Let's begin with an arginine. It sits near the start of a helix in our target, a DUF4160 domain-containing protein from Cyanobacteriota, and our nanobody gathers much of its CDR3 loop around it. Every structure and binding effect I describe is a computed prediction rather than a measurement.

Here is the target: MPEVTRFYGIVIKIFFADHPPPHFHAVYGEYNALVGIESLKIIEGDLPSRAEKMVIEWATLYQKELLNMWNSQEFNKLPPLK

And here is the starting nanobody: QVQLQESGGGLVQPGGSLRLSCAASGFTSEPFWLSWVRQAPGEGREWVSDIFVATGHIFYADSVKGRFTIARDNVKNTLYLLMDSLKSDDTAVYYCAREDSITSLEGYYYNHWGQGTQVTVSS

Backbone model:
């Protein structure tokens, strides 16, 4: 299960051969959320609002790279939110 | 230099409405959060609502959901807070604030603040 990055206790993962829409997983403690790559909104699950905001901030910086990874099915690590 | 200035506060009866404005200047092109934060007499600061300017994502505190609406006018660089169904415990000084990057999951770090505008809900 590939970990793309982690920051502030949030773990970002992407699963290949997963069904649309393009999404990644954000894990924070016991919370697990599927986040749409194009919408940057939670499509399934839940996150505390500050964690969700950090995920939005990070994913905005790397949205293109996330979508490329989903479409190409080639995993690459990405930088954490600084 | 970022500058934030609130206006639109006043005295209003319970159940009333008010629209706060925050004129913003000195902004860069960097993504950031614009927030409404309030402080009642003798209490700490309470986050009310915010918007991520890069994408338009909006969040509300549970205490104001369904009653308050945040909006932004990108042409005028103005942030609004439309407050409906006001209650006495909404009485506070309301601040416009900016957070450049979130660095804590348990707290808010606002880089810039306005001077605040008083909202008083009283019969």
């Amino acid at each position: 299960m590939p970990e793309v990055t982690r920051f502030y206790g949030i773990v970002i993962k992407i699963f290949f051969a997963d069904h649309p829409p393009p999404h990644f997983h954000a894990v924070y403690g016991e919370y697990n959320a599927l986040v749409g790559i194009e919408s940057l909104k939670i499509i399934e699950g839940d996150l505390p609002s500050r964690a969700e905001k950090m995920v939005i901030e990070w994913a905005t910086l790397y949205q293109k790279e996330l979508l490329n990874m989903w479409n190409s099915q080639e995993f690459n690590k990405l930088p954490p939110l600084k | 230099q970022v500058q934030l200035q609130e206006s639109g506060g006043g005295l209003v009866q319970p159940g009333g409405s008010l629209r706060l404005s925050c004129a913003a200047s000195g902004f860069t092109s960097e993504p950031f959060w614009l927030s409404w934060v309030r402080q009642a007499p003798g209490e700490g600061r309470e986050w009310v609502s915010d918007i991520f300017v890069a994408t338009g994502h909006i969040f509300y505190a549970d205490s104001v959901k369904g009653r308050f609406t945040i909006a932004r006018d990108n042409v005028k660089n103005t942030l609004y807070l439309l407050m409906d169904s006001l209650k006495s415990d909404d009485t506070a000084v309301y601040y416009c604030a900016r957070e450049d990057s979130i660095t804590s999951l348990e707290g808010y770090y606002y880089n810039h603040w306005g001077q605040g505008t008083q909202v008083t809900v009283s019969s």

I number each chain sequentially, without an antibody scheme. That arginine is the target's Arg50. It forms a salt bridge with the binder's Glu99, hydrogen-bonds to the CDR3 backbone, and lies against the binder's Ile102, Leu105 and Tyr108. Further along the helix, target Lys53 pairs with binder Asp50, and the binder's Trp33, Phe52 and Phe59 cover the helical face. We compare each variant with the parent, meaning the best design so far.

The first trial changes Ser101 to Arg in CDR3, and predicted affinity rises. The serine hydrogen-bonds to target Glu57. The arginine bonds instead to the target's Tyr8 and the backbone of Lys82, so its advantage may be reach, tying CDR3 to loops beyond the helix. This variant becomes the parent.

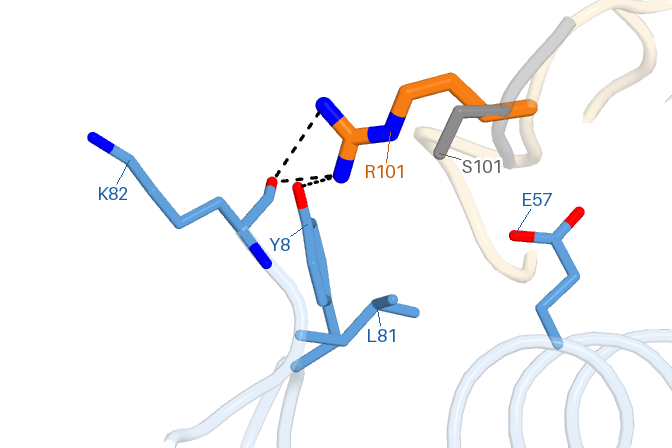
Ser101 to Arg near target Tyr8, Glu57 and Lys82, with the old side chain gray, the new one orange and target residues blue. In every panel, a dashed line is a polar contact in that particular model; the text counts only contacts that most of the models share.

Next we take Phe52 to Tyr in CDR2 together with Arg101 to Trp, and the pair scores far below the parent. Phe52 normally rests on target Ile56, Glu57 and Thr60, but this variant cannot be placed reliably. An added hydroxyl there, or a bulky ring replacing the flexible arginine, could be responsible. We keep the parent.

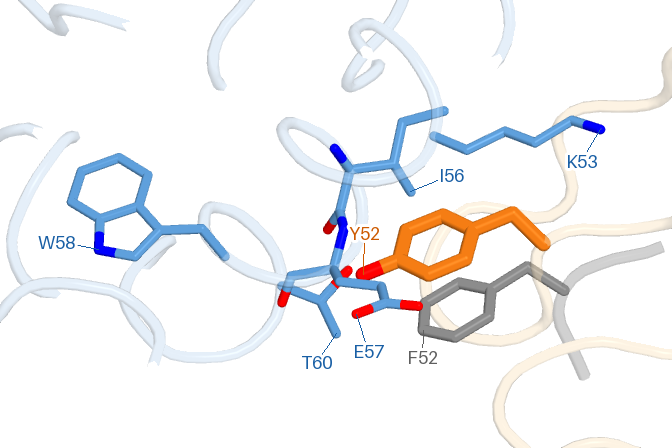
Phe52 to Tyr, laid onto the parent's pose, near target Ile56, Glu57 and Thr60.

Changing the binder's Asp50 to Phe, in CDR2, is predicted to be severely damaging. The aspartate makes the salt bridge to target Lys53, and with phenylalanine no dependable pose emerges. Presumably the lysine is left facing a large ring that cannot balance its charge.

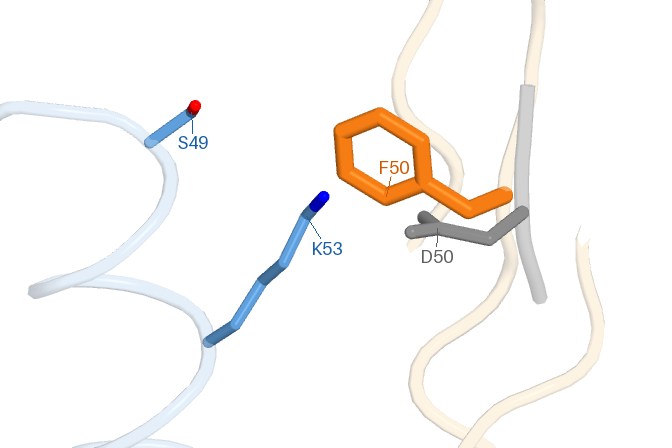
Asp50 to Phe, laid onto the parent's pose, beside target Ser49 and Lys53.

With Arg101 to Met and Ser104 to Trp, both in CDR3, predicted affinity falls sharply. Methionine cannot reproduce the arginine's hydrogen bonds, and tryptophan may crowd the stretch where Ser104's backbone meets target Arg50. The pose is uncertain, so both explanations remain conjecture.

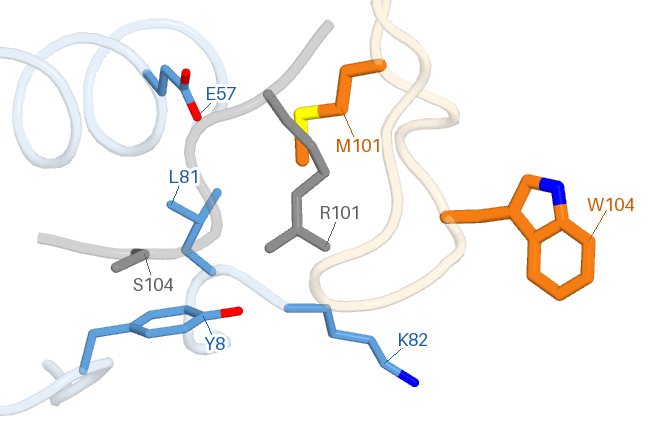
Ser104 to Trp and Arg101 to Met, overlaid on the parent's pose, with target Tyr8, Glu57 and Lys82.

Now take Arg101 to Ser with Ser104 to Asp. This scores below the parent. Ser101 returns to target Glu57, giving up Tyr8 and Lys82, while Asp104 keeps the backbone bond to target Arg50. Undoing the first substitution could explain the drop, so we learn little about the aspartate.

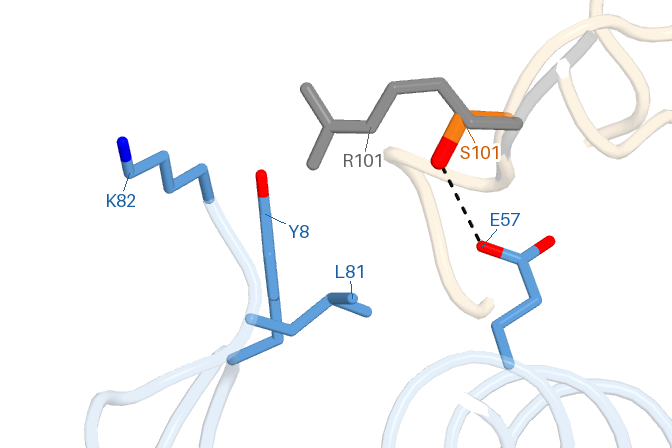
Arg101 to Ser among target Tyr8, Glu57, Leu81 and Lys82.

The sixth trial combines Pro31 to Phe in CDR1 with Thr103 to Ala in CDR3, and the modelled interface improves. Proline has no lasting contact, whereas phenylalanine lies across target Glu57, Thr60 and Leu61. Position 103 only grazes target Tyr8 and Met54 either way, and binder Leu105 loses touch with target Ile10. Covering more helix with the ring is a plausible source of the gain, though this trial cannot separate the substitutions. Both are carried forward.

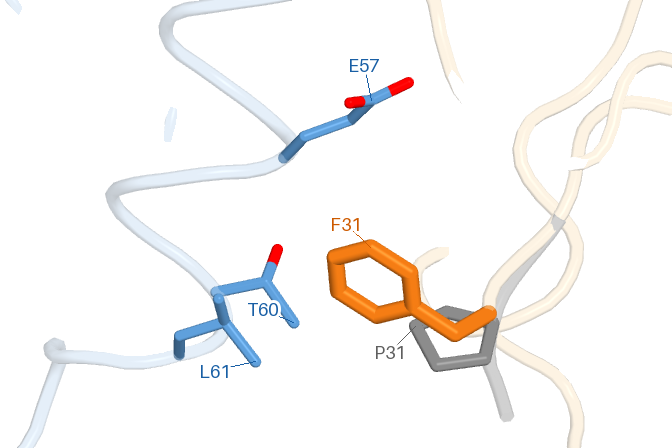
Pro31 to Phe beside target Glu57, Thr60 and Leu61.

On this new parent we try Arg101 to Ser alone, and predicted affinity falls. Here the arginine only brushes target Glu57 and Lys82, while serine hydrogen-bonds to Glu57, so the local contacts don't explain it. Elsewhere, binder Ala103 gains contact with target Tyr8 and Leu81, but Leu105 leaves target Tyr28 and Ala51, and binder His57 loses its bond to target Ser39. The cost may lie in that wider rearrangement.

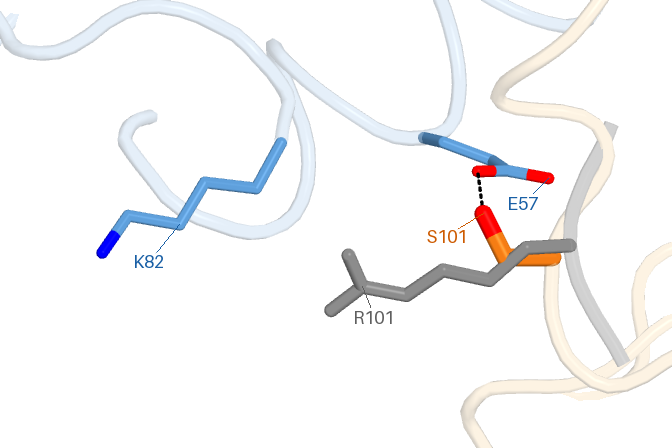
Arg101 to Ser with target Glu57 and Lys82.

In CDR2, pairing Phe52 to Ser with His57 to Met is predicted to be very damaging. The parent's histidine hydrogen-bonds to the backbone of target Ser39 and Leu40 and nestles against Leu40, Lys41 and Ile56. The variant has no trustworthy pose, perhaps because it gives up both those bonds and Phe52's cover over the helix.

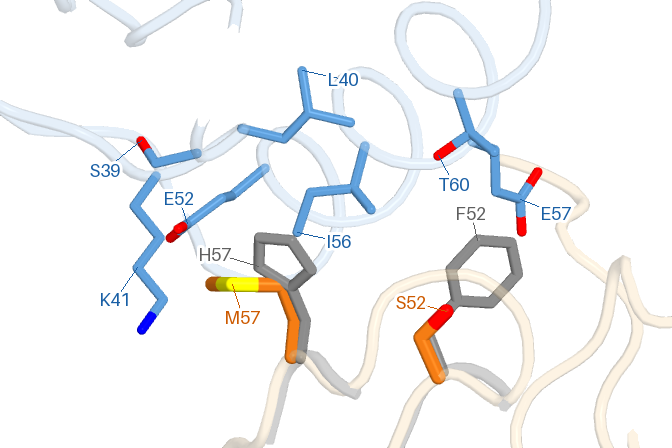
His57 to Met and Phe52 to Ser, laid onto the parent's pose, near target Ser39, Leu40, Ile56 and Thr60.

When we change Phe31 to Ile, the modelled interface deteriorates badly. Where the ring spans target Glu57, Thr60 and Leu61, isoleucine scarcely reaches Thr60, and the binder's Thr55 loses that threonine too. Being hydrophobic is apparently not enough at this CDR1 position; the length and flat face of the ring seem to matter.

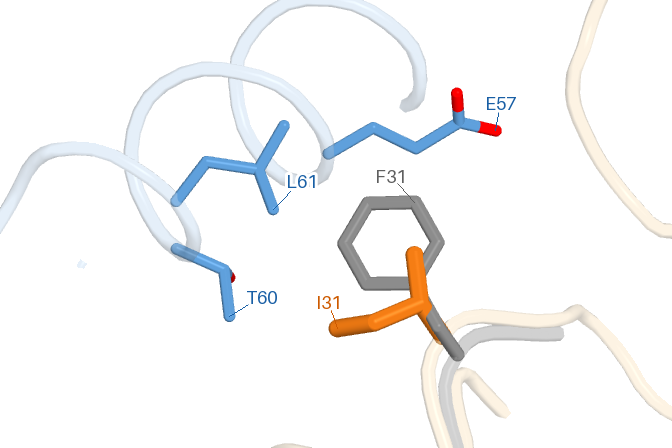
Phe31 to Ile beside target Glu57, Thr60 and Leu61.

The tenth trial, Phe59 to Asn in CDR2, scores far below the parent. Phenylalanine lies over target Ser49, Glu52, Lys53 and Ile56, while asparagine merely skims Glu52 and Lys53. New polar contacts appear, including a salt bridge from binder Glu99 to Lys53, but binder His57 loosens from the target loop. Remember that charged side chains have hydrocarbon stems, which here probably make a good seat for a ring.

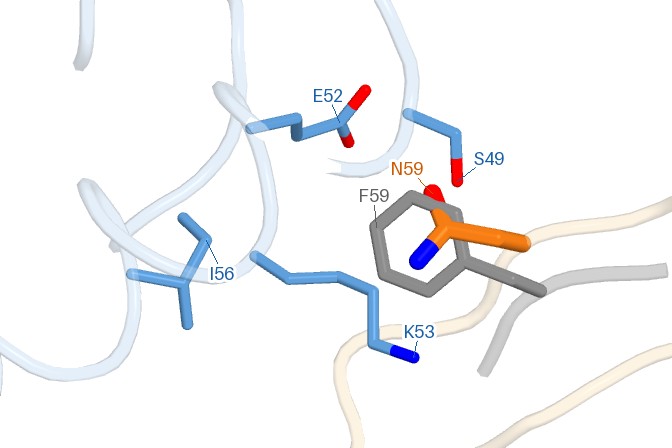
Phe59 to Asn over target Ser49, Glu52, Lys53 and Ile56.

Put Phe52 to Tyr together with His57 to Tyr, and predicted affinity falls steeply. Yet Tyr52 keeps the same partners as phenylalanine, and Tyr57 bonds to the backbone of target Ser39, Leu40 and now Lys41. The visible loss is binder Phe31's packing against target Glu57. These contacts don't account for so large a drop, a reminder that an extra hydrogen bond guarantees nothing.

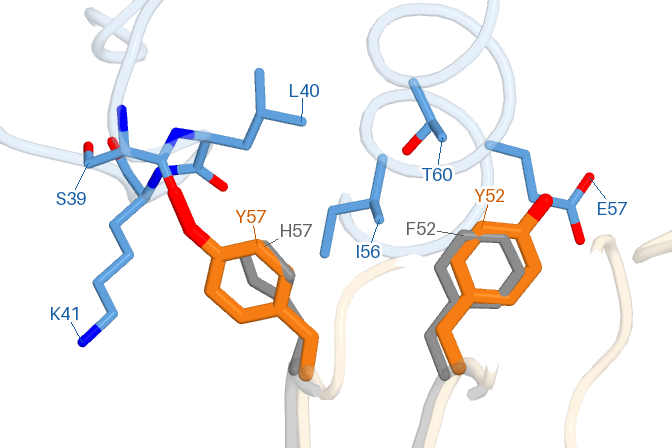
His57 to Tyr and Phe52 to Tyr near target Ser39, Leu40, Lys41, Ile56 and Thr60.

Phe59 to Gln, with Tyr108 to Glu in CDR3, is predicted to be damaging. Glutamine bonds to the backbone of target Ser49 and still lies on Glu52 and Lys53, but misses Ile56. Glu108 hardly meets target Arg50 despite its complementary charge, and binder His57 again loses part of its hold on the loop. Either lost ring could be the cause.

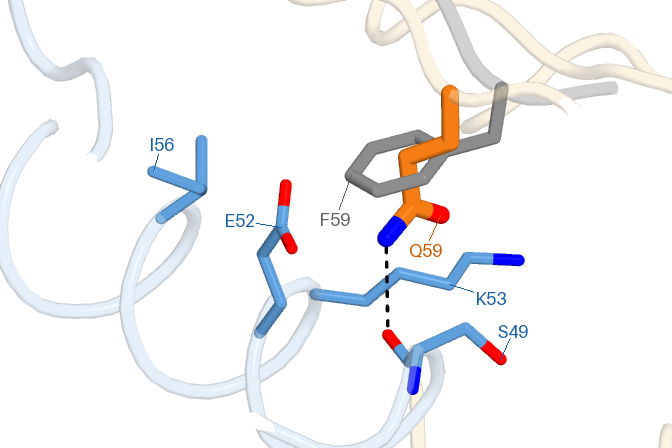
Phe59 to Gln over target Ser49, Glu52, Lys53 and Ile56.

With His57 to Phe and Tyr108 to Phe, the modelled interface deteriorates greatly. Both new rings keep their predecessors' packing, but Phe57 cannot hydrogen-bond to the backbone of target Ser39 and Leu40, and binder Phe59 slips off target Ser49. I suspect the missing backbone bonds, although the lost hydroxyl at 108 may contribute.

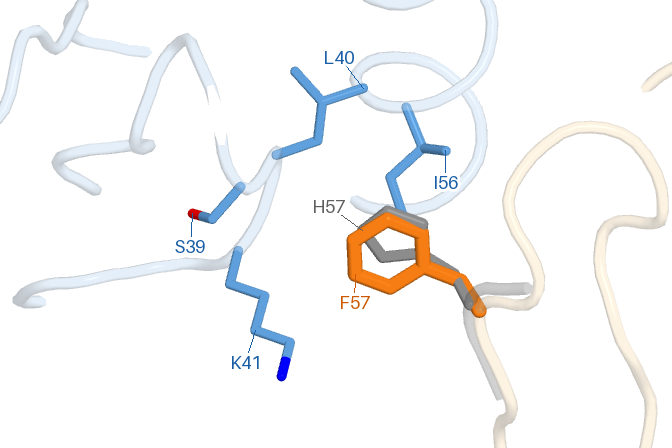
His57 to Phe beside target Ser39, Leu40, Lys41 and Ile56.

A single substitution, Phe52 to Leu, scores below the parent. Leucine only glances off target Ile56, leaving Glu57 and Thr60, and binder His57 loses contact with target Lys41. As at position 31, a branched aliphatic side chain seems unable to cover the helix as a ring does.

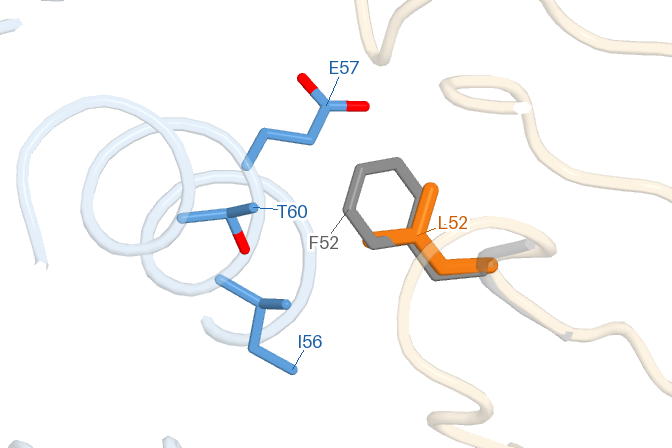
Phe52 to Leu beside target Ile56, Glu57 and Thr60.

Back in CDR3, Ile102 to Val with Gly107 to Glu is predicted to be advantageous. Valine keeps isoleucine's packing on target Arg50, Lys53, Met54 and Glu57, along with the backbone bond to Glu57. Glu107 keeps glycine's backbone bond to Arg50, and binder His57 loses target Lys41, so the contacts offer no clear explanation. Glutamate might stiffen the loop or complement the nearby positive charge, but neither substitution is tested alone. Both join the parent.

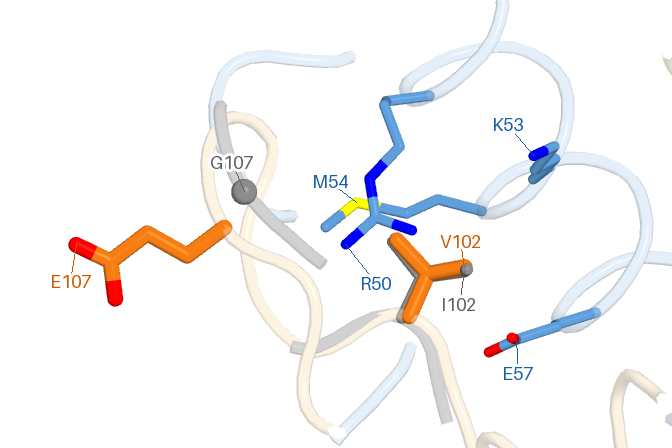
Ile102 to Val and Gly107 to Glu with target Arg50, Lys53, Met54 and Glu57.

We then combine Ser104 to Asp with Leu105 to Met, and predicted affinity falls a long way. Leucine sits among target Tyr28, Arg50, Ala51 and Met54, whereas methionine just brushes Tyr8. The backbone bond from position 104 moves from Arg50 to Tyr8, and the binder's Glu99 and Val102 also let go of Arg50. New salt bridges to target Lys53 and Glu57 apparently cannot make up for the disruption around the arginine.

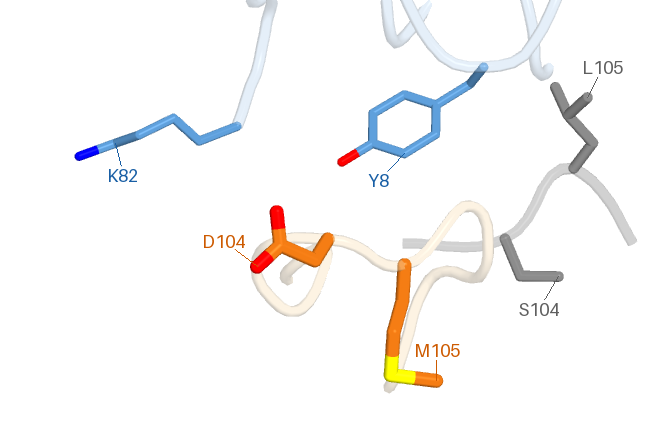
Leu105 to Met and Ser104 to Asp, with the old binder laid onto the new pose, near target Tyr8 and Lys82.

Leu105 to Trp, on its own, scores far below the parent. Tryptophan gives up the leucine's niche and retains only a faint contact with target Arg50, which binder Val102 no longer lies against. The indole is probably too large for the space.

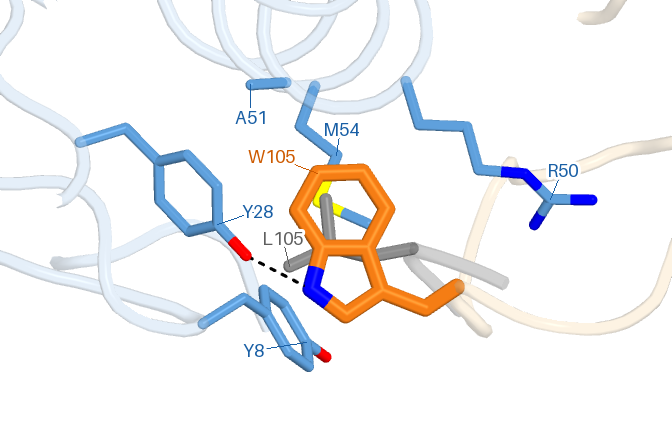
Leu105 to Trp near target Tyr28, Arg50, Ala51 and Met54.

Changing Phe52 to Lys and His57 to Tyr is predicted to be highly damaging. No reliable pose remains to compare with the parent's ring on target Ile56, Glu57 and Thr60, or its histidine bond to target Leu40. Lysine may put a charge where nonpolar cover is needed, and tyrosine may be too long for the histidine's place.

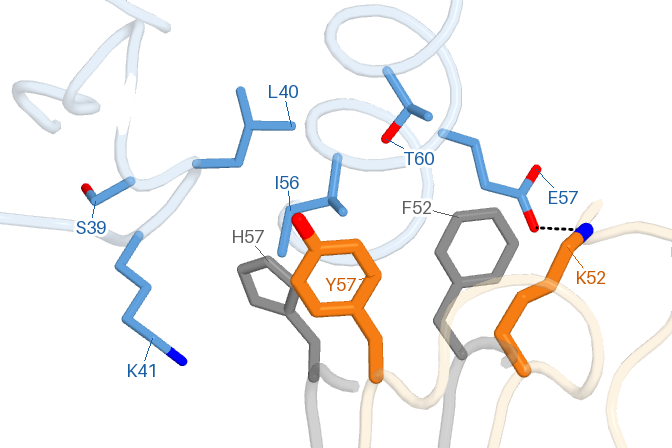
His57 to Tyr and Phe52 to Lys with target Leu40, Ile56, Glu57 and Thr60.

So the best design overall comes from the fifteenth trial, and it scores far above the start. It carries Pro31 to Phe, Ser101 to Arg, Ile102 to Val, Thr103 to Ala and Gly107 to Glu, and its interface is predicted with confidence.

Here is its sequence: QVQLQESGGGLVQPGGSLRLSCAASGFTSEFFWLSWVRQAPGEGREWVSDIFVATGHIFYADSVKGRFTIARDNVKNTLYLLMDSLKSDDTAVYYCAREDRVASLEEYYYNHWGQGTQVTVSS

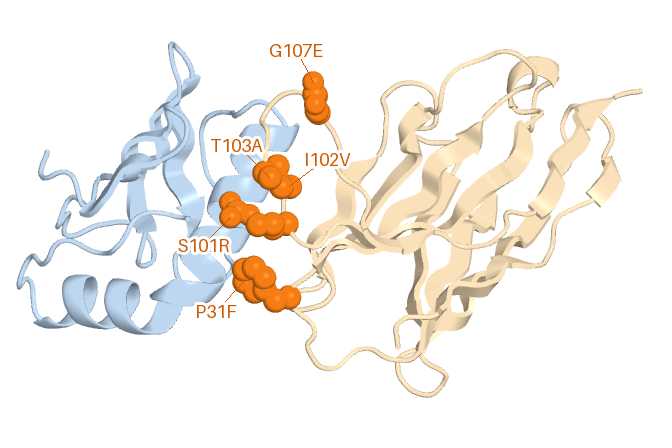
The whole final complex, with the target pale blue, the binder pale orange and side chains that differ from the start as orange spheres.

What, then, does this target want? The predictions favor aromatic cover along its helix, with phenylalanine at binder positions 31, 52 and 59, alongside Trp33. They favor Asp50 opposite the target's Lys53, and a histidine at binder position 57 that can both pack and bond to the neighboring loop's backbone, though that position is only ever changed in pairs.

In CDR3 they favor arginine over serine at 101, a compact hydrophobic side chain at 102 and leucine at 105, with the loop closed around target Arg50 through Glu99, Tyr108 and the backbone at 104 and 107. What they disfavor is trading the CDR1 and CDR2 phenylalanines for smaller or polar side chains, putting a ring in place of Asp50, overfilling the leucine's niche, or drawing CDR3 away from the arginine we began with.